Side-chain swaps in a minibinder against a LuxR-type protein

The target is an HTH luxR-type domain-containing protein from Bacteroidota, possibly just one domain of it.

Target sequence: MYTGRYWVHLNMHHIPFSAPSVIVFNQRELMILNMIAEGLTNKEIGEKVFSSKRTVDSIRISMLRKSKSRNTAALIACSFRLGILT

Starting binder: MPRRIRVRARLDPETGLLILRMEDEEGRENVIIVPYEADLERTLEEVERALRSKIGEEDAREFARELEEALEEAEERQ

Computed backbone of the complex, before any changes:
């Protein structure tokens, strides 16, 4: 639903929200995001998704970059607010 | 055989971001976050273009059609 207000341009000191772009989180990313929110470490996540902790860390960094999140805490908070995580 | 993609749409009023939760027949989910601009047609074109290389042109068009229906339904509930 769209309430008649245009979407908010995010005014962060270091993080310009310059142009709208489509962001996609696939099933693997959503699984990892969910496990991060549950407090699992990269090693524990790697064991569950059959990947190295380095691979898990790379995926975490990729999600931070495409969501323009400053850190993992910000990513998780944004994910709950937007309904990506429930 | 054509794949079915179930689409659920949610518009976040604070950011104006459109959050699409899609599930294929295998139960795999994708979340697509689209900045909802005043021009719905451009929004749908951006989504179709982003998905074409991943799920093919026919499926991307079908997804855009289902997305348009979901957005229209969400507007009518308001």
């Amino acid at each position: 639903m769209y309430t008649g207000r245009y979407w908010v341009h995010l005014n962060m000191h270091h993080i310009p929200f310059s142009a709208p772009s489509v962001i996609v989180f696939n099933q693997r990313e959503l699984m990892i995001l969910n496990m991060i929110a549950e407090g699992l470490t990269n090693k524990e996540i790697g064991e569950k998704v059959f990947s190295s902790k380095r691979t898990v860390d790379s995926i975490r960094i990729s999600m931070l970059r495409k969501s323009k999140s400053r850190n993992t805490a910000a990513l998780i908070a944004c994910s709950f607010r937007l309904g990506i995580l429930t | 055989m054509p794949r079915r993609i179930r689409v659920r749409a949610r518009l976040d009023p604070e950011t104006g971001l459109l959050i699409l939760r899609m599930e294929d027949e295998e139960g795999r989910e994708n979340v697509i976050i689209v900045p909802y601009e005043a021009d719905l047609e451009r929004t749908l074109e951006e989504v179709e273009r982003a998905l074409r290389s991943k799920i093919g042109e026919e499926d991307a068009r079908e997804f855009a059609r289902e997305l348009e229906e979901a957005l229209e339904e969400a507007e009518e509930r308001q």

All structures and binding changes described here came from a computer model, and none were measured.

The first step combined R28E, E29Q and E73R. In the binder's third strand, Arg28 had rested against target Gln27 and Glu29 had hydrogen-bonded to it through the backbone, while Glu73, in the second helix, had no lasting target contact. The set was predicted to be helpful and became the template, the best design so far, on which further swaps were made. Gln29 kept the backbone bonds, Glu28 only grazed Gln27, and Arg73 stayed clear. Binder Glu14 also began packing against target Arg81, but no single swap could be credited.

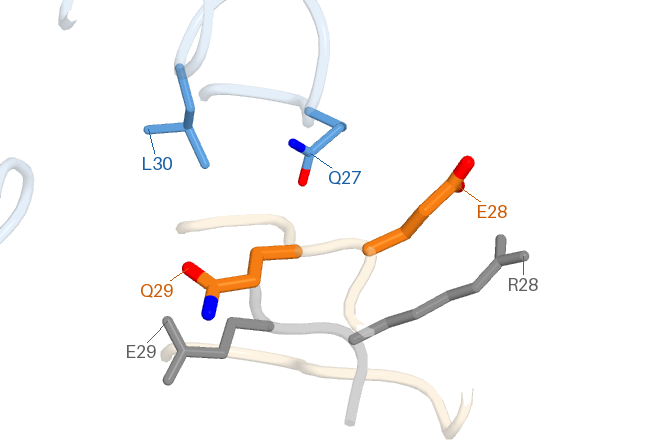
R28E and E29Q near target Gln27 and Leu30, with old side chains gray, new ones orange and target residues blue. Throughout, dashed lines are the polar contacts of just the one model drawn; the text counts only contacts that most of the models share.

Next came A9I in the binder's first strand, where the alanine had just brushed target Arg5. It was predicted to be harmful and was dropped. The binder shifted, with Ile9 against target Val8 and binder Leu11 against target Met12. Despite these added contacts, the branched side chain may have forced the strand into a poorer position.

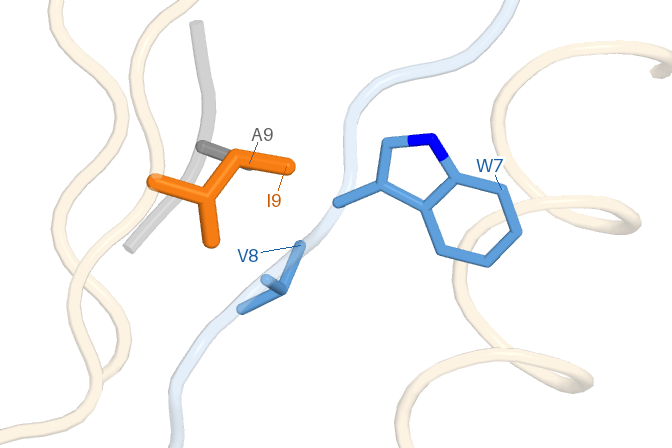
A9I beside target Trp7 and Val8.

D59Y replaced an aspartate in the binder's second helix that had no regular contact with the target. The prediction was that it was harmless, and the template stayed. Tyr59 made no contact either, which probably explained the tolerance, although binder Asn30 and Glu46 lost their packing on target Asn26 and Val22, respectively.

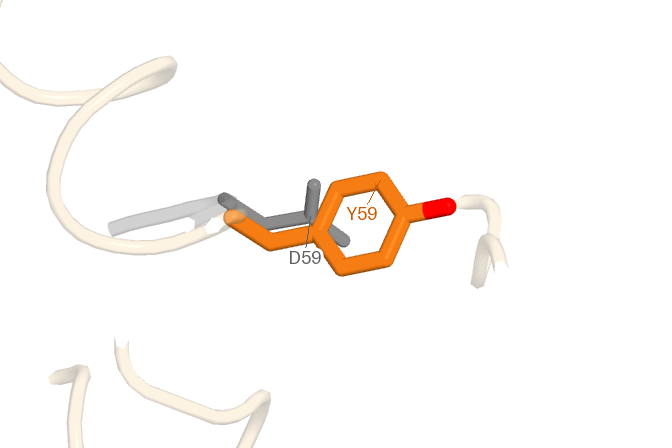
D59Y, with no target residue close enough to draw.

Step four, K54I, changed a lysine in the first helix that had not engaged the target. This was predicted to be harmless and was not kept. Ile54 only skimmed target Val24, presumably burying too little surface to matter.

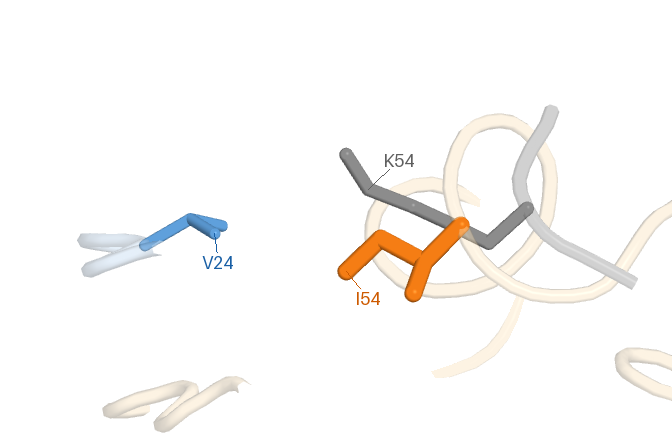
K54I near target Val24.

Q78S shortened the binder's C-terminal residue, which had lightly touched target Leu10. The swap came out as harmless in the prediction, leaving the template unchanged. Serine lost that touch, which apparently had contributed little in this pose.

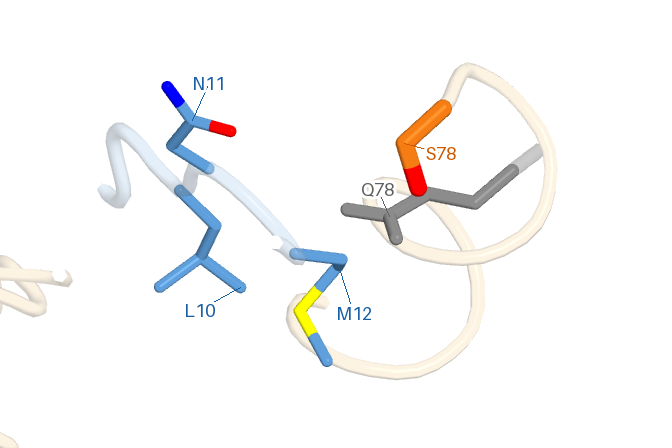
Q78S near target Leu10, Asn11 and Met12.

I32Q altered the third strand, where the isoleucine had packed against target Val24. It was predicted to be very harmful and was discarded. The model could no longer place the binder with confidence. A polar amide was likely a poor substitute for a hydrocarbon side chain covering a valine.

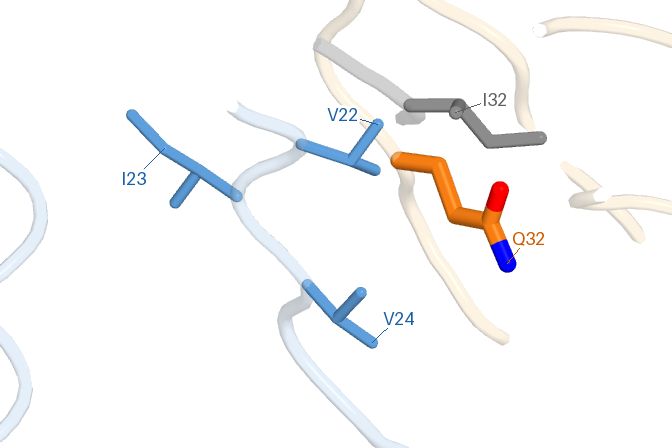
I32Q by target Val22, Ile23 and Val24.

Step seven brought together A9V, A74G and E75V. Binder Ala9 had been at the edge of target Arg5, and the two second-helix residues had made no sustained contact. Together they were predicted to be harmful, so the template stood. Val9 packed on Arg5, and binder Arg8 and Ala70 reached target Tyr6 and Trp7, but binder Asn30 left target Asn26. A branched residue at position 9 was again a suspect, though glycine and valine could also have weakened the helix.

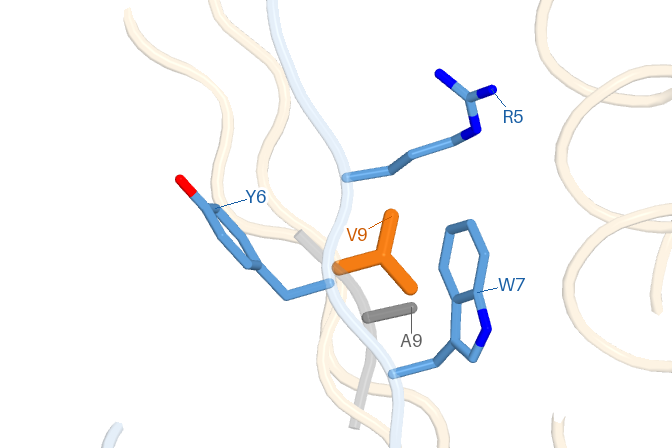
A9V alongside target Arg5, Tyr6 and Trp7.

E14R, T15S and E46L followed. In the loop after the binder's first strand, Glu14 had packed and formed a salt bridge with target Arg81, and Thr15 had grazed target Ile15, Arg81 and Leu82. Glu46, in the first helix, had lain against target Val22. The combination was predicted to be helpful and became the new template. The pose moved, Arg14 had no steady partner, Ser15 just brushed Leu82, and binder Asp12 also lost its salt bridge to Arg81. Those charge pairs were evidently dispensable. Leu46 stayed on Val22, plausibly a better hydrophobic match than glutamate, but its effect was not isolated.

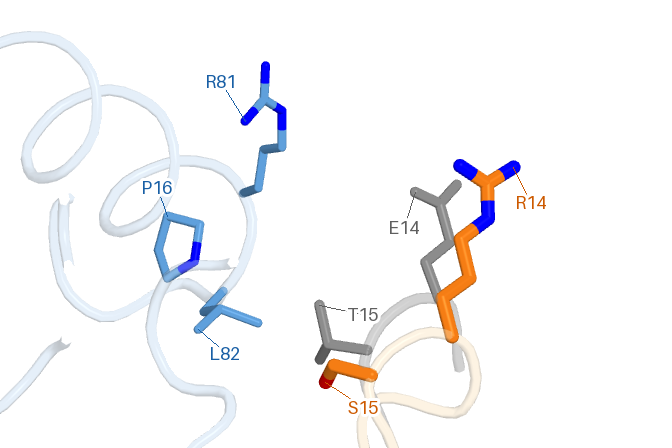
E14R and T15S near target Pro16, Arg81 and Leu82.

Step nine was N30W, at a third-strand asparagine that had packed on target Asn26. Predicted to be harmful, it was left behind. Trp30 still met Asn26, but the binder moved and its Ile33 picked up target Phe25. The large indole ring may not have fitted without disturbing the pairing between binder and target strands.

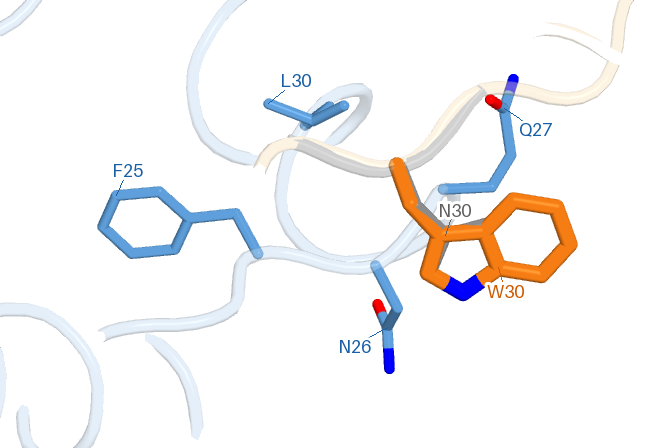
N30W among target Phe25, Asn26, Gln27 and Leu30.

N30W was then combined with D12E and R61A. Binder Asp12 had rested on target Leu82 and Asn30 on target Asn26, while Arg61 in the second helix had no stable partner. This set was predicted to be very harmful and was not adopted. Glu12 and Trp30 kept their partners in a shifted pose. Binder Ile33 gained target Phe25 and binder Tyr36 gained target Met12, but binder Leu17 and Ile33 came off target Phe17, and binder Val34 left target Val22. The drop exceeded that of N30W alone, suggesting that one or both of the other swaps added to it.

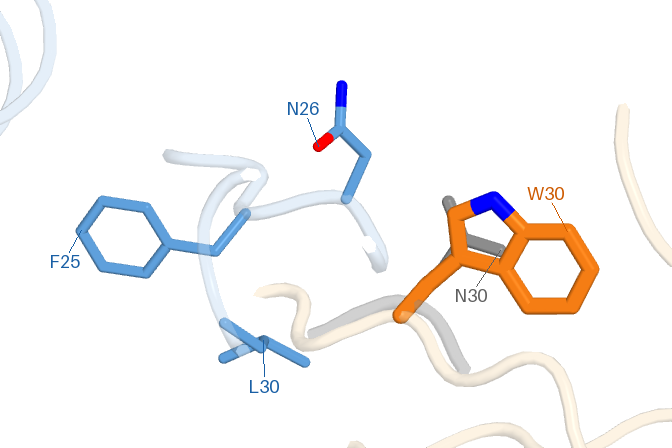
N30W, from the set with D12E and R61A, by target Phe25, Asn26 and Leu30.

Another step joined N30W with S53R and E75A. Of the old residues, only Asn30 had a steady contact, with target Asn26, while Ser53 and Glu75 sat in the helices. The predicted effect was harmful, and the template held. Trp30 stayed on Asn26, Arg53 found no partner and Ala75 grazed target Met12. The pose shifted, with binder Ile33 again gaining target Phe25 while it and Leu17 lost target Phe17. The tryptophan could have accounted for this outcome by itself.

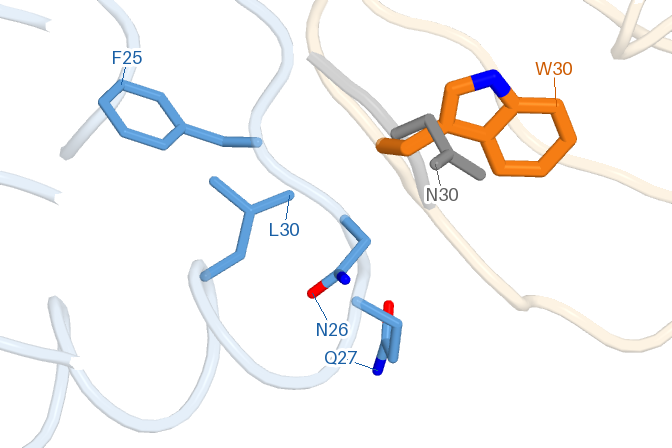
N30W, from the set with S53R and E75A, near target Phe25, Asn26, Gln27 and Leu30.

E45G removed a side chain in the binder's first helix that had no persistent target contact. It was predicted to be harmless and was not carried forward. Although the pose shifted, Gly45 also stayed off the target, so the glutamate had probably added little to the interface.

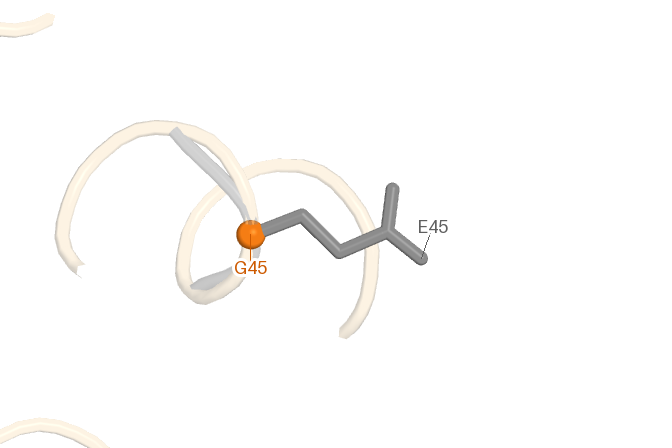
E45G, with no target residue within drawing range.

Step thirteen made G27H, N30W and P35R along the third strand. Binder Gly27 had skimmed target Gln27, Asn30 had met target Asn26, and Pro35 had sat against target Pro20 and Ser21. The prediction was very harmful, and the set was dropped. His27 and Trp30 kept similar contacts, while Arg35 lay along target Phe17, Ser18 and Pro20 and made a backbone hydrogen bond to Ser21. In the shifted pose, binder Ile33 traded target Phe17 for Phe25. Losing the flexible glycine or the rigid proline may have compounded the cost of tryptophan.

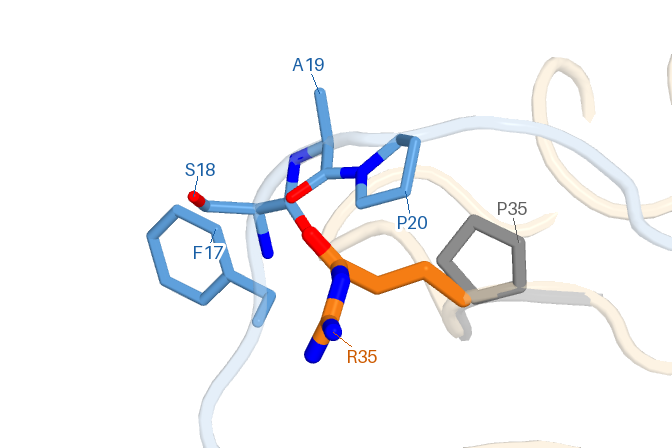
P35R beside target Phe17, Ser18, Ala19 and Pro20.

I32V trimmed a single carbon from the binder residue that had covered target Val24. It was predicted to be very harmful and was not retained. Val32 still touched Val24, but the binder moved. Its Leu17 and Ile33 lost target Phe17 and its Val31 lost target Ile84, although Ile33 gained target Phe25. Taken with I32Q, this suggested that the position needed isoleucine's size and shape as well as its hydrophobicity.

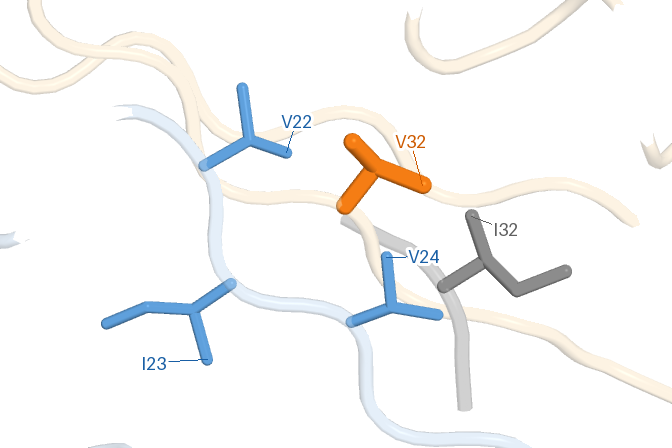
I32V next to target Val22, Ile23 and Val24.

R10L, I19A and I33T changed a residue in each binder strand. Arg10 had hydrogen-bonded to the backbone of target Leu82, and Ile19 had packed on that leucine. Ile33 had contacted target Phe17, Ile23 and Ile84, with a backbone bond to Ile23. These swaps were predicted to be very harmful and were discarded. No reliable pose emerged. Leucine could not supply arginine's hydrogen bond, and the smaller residues likely left hydrophobic surface uncovered, but the share of each was unknown.

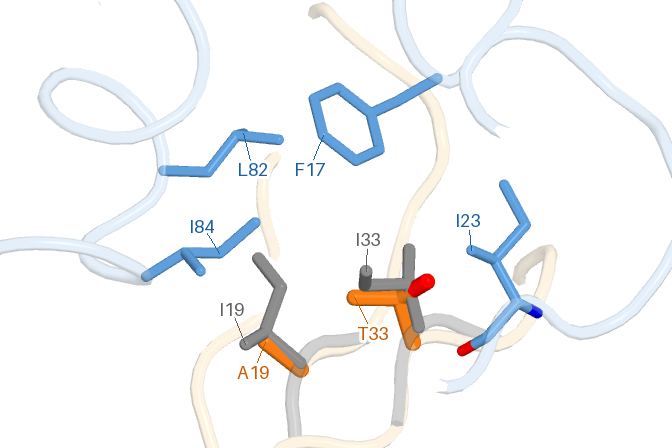
I19A and I33T laid onto the template's pose, with target Phe17, Ile23, Leu82 and Ile84.

Then came R10W, Q29A and P35V. Binder Arg10 had bonded to the backbone of target Leu82, Gln29 had bonded through its own backbone to target Gln27, and Pro35 had leaned on target Pro20 and Ser21. This group was predicted to be very harmful, and the template remained. The binder's placement was again uncertain. Alanine could in principle keep backbone bonds, so the lost arginine or proline seemed the likelier cause.

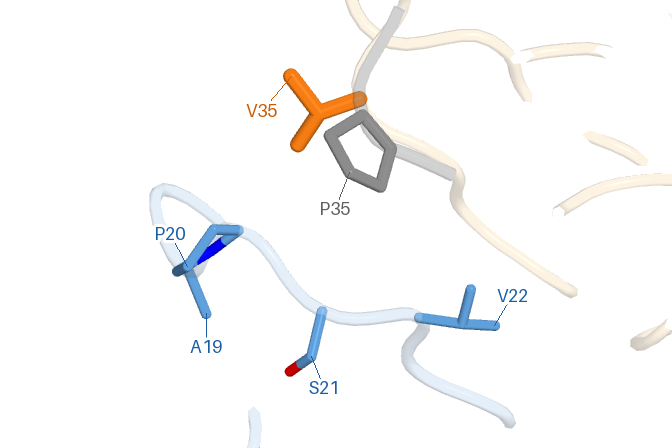
P35V laid onto the template's pose, with target Ala19, Pro20, Ser21 and Val22.

L17Q changed the second-strand leucine that had packed against target Phe17 and Leu82. The swap was predicted to be very harmful and was set aside. Gln17 only grazed Leu82, and the binder shifted, its Val31 leaving target Ile84 and its Ile33 leaving target Phe17. New contacts with target Phe25, Val22 and Ile15 did not compensate. A polar group was probably unsuited to the space between those hydrophobic side chains.

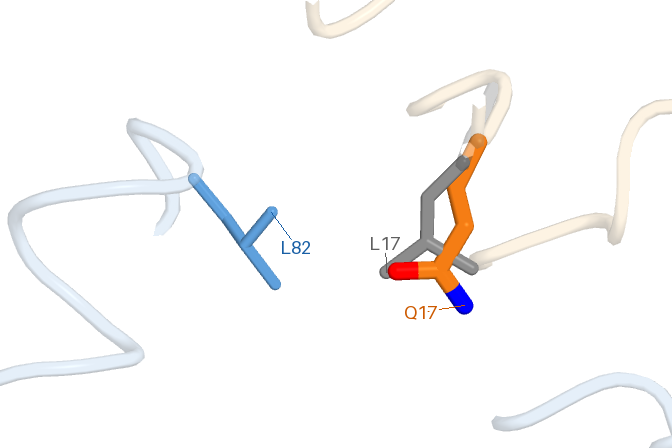
L17Q near target Leu82.

Step eighteen combined L17F, N30L and I33T. Binder Leu17 had touched target Phe17 and Leu82, Asn30 had touched target Asn26, and Ile33 had packed among target Phe17, Ile23 and Ile84 while pairing with the Ile23 backbone. The predicted result was very harmful, so none were kept. The model found no dependable arrangement. Phenylalanine may have crowded the patch, or threonine may have underfilled it. Both sets containing I33T lost the pose, but that swap was never tested alone.

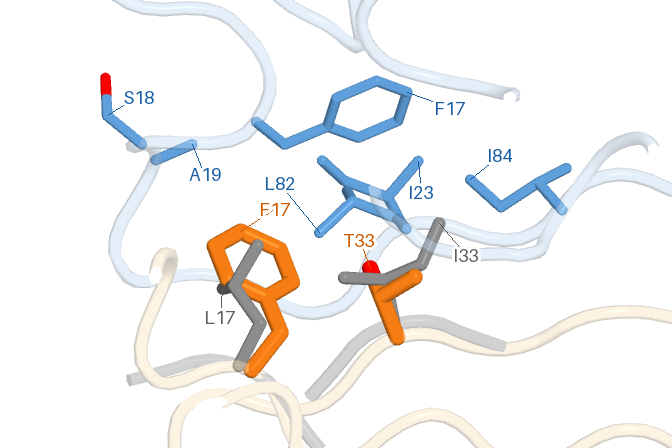
L17F and I33T laid onto the template's pose, with target Phe17, Ser18, Ala19, Ile23, Leu82 and Ile84.

D12I replaced the first-strand aspartate that had rested on target Leu82. It was predicted to be very helpful and became the template. The binder shifted and Ile12 packed on target Ile15. Binder Arg3, Val7 and Ala9 gained backbone hydrogen bonds to target Met1, Arg5 and Trp7, respectively, pairing the two N-terminal strands. Binder Leu17, Asn30 and Val34 gave up target Leu82, Asn26 and Val22. Exchanging a charge that had already lost its salt bridge for a hydrophobic, strand-favoring residue probably let this longer pairing form.

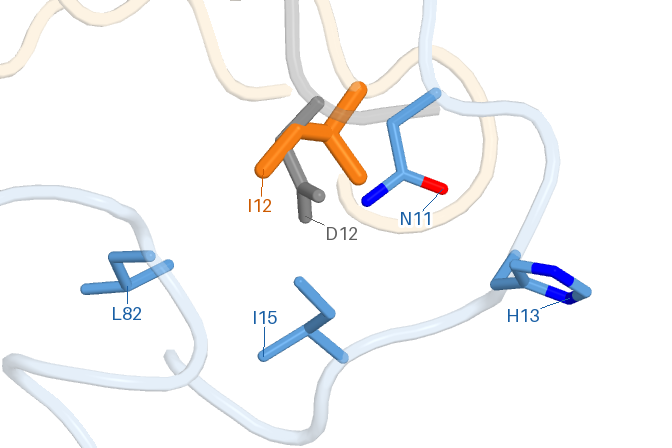
D12I among target Asn11, His13, Ile15 and Leu82.

That design was the best overall, carrying D12I, E14R, T15S, R28E, E29Q, E46L and E73R. It was predicted to bind far better than the start, with a confidently modelled interface.

Best binder: MPRRIRVRARLIPRSGLLILRMEDEEGEQNVIIVPYEADLERTLELVERALRSKIGEEDAREFARELEEALERAEERQ

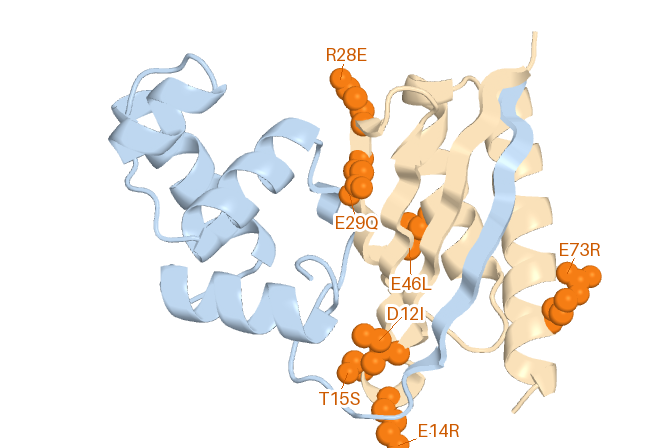
The whole final complex, with the target pale blue, the binder pale orange and side chains that differ from the start as orange spheres.

Against this target, the predictions favored backbone pairing along two stretches. Binder residues 3 to 11 ran beside target Met1 to Asn11, and binder Gln29, Val31 and Ile33 paired with target Gln27, Phe25 and Ile23. The clearest side-chain preferences in the binder were isoleucine at 12 against target Ile15, leucine at 17 against target Phe17, and isoleucine at 32 against target Val24. Small alanine at 9 also fared better than the branched residues tried in an earlier pose.

With less direct evidence, the predictions favored keeping binder Ile19, Val31 and Ile33 on the hydrophobic surface around target Ile23, Phe25, Leu82 and Ile84. The same went for Pro35 and Leu46 by target Val22, and for Arg10 and Arg21 as hydrogen-bond donors to the target's C-terminal backbone. The binder's second helix ended up against target Met1, Tyr2, Tyr6 and Val8, and its Gln78 against target Leu10, so the earlier tolerance at positions 59 and 78 may no longer apply.

The predictions disfavored glutamine at binder positions 17 and 32, even a slight shortening at 32, and tryptophan at 30. Salt bridges to target Arg81 appeared optional, and extra contacts tended not to help when they came at the expense of the packing on target Phe17 and Ile84.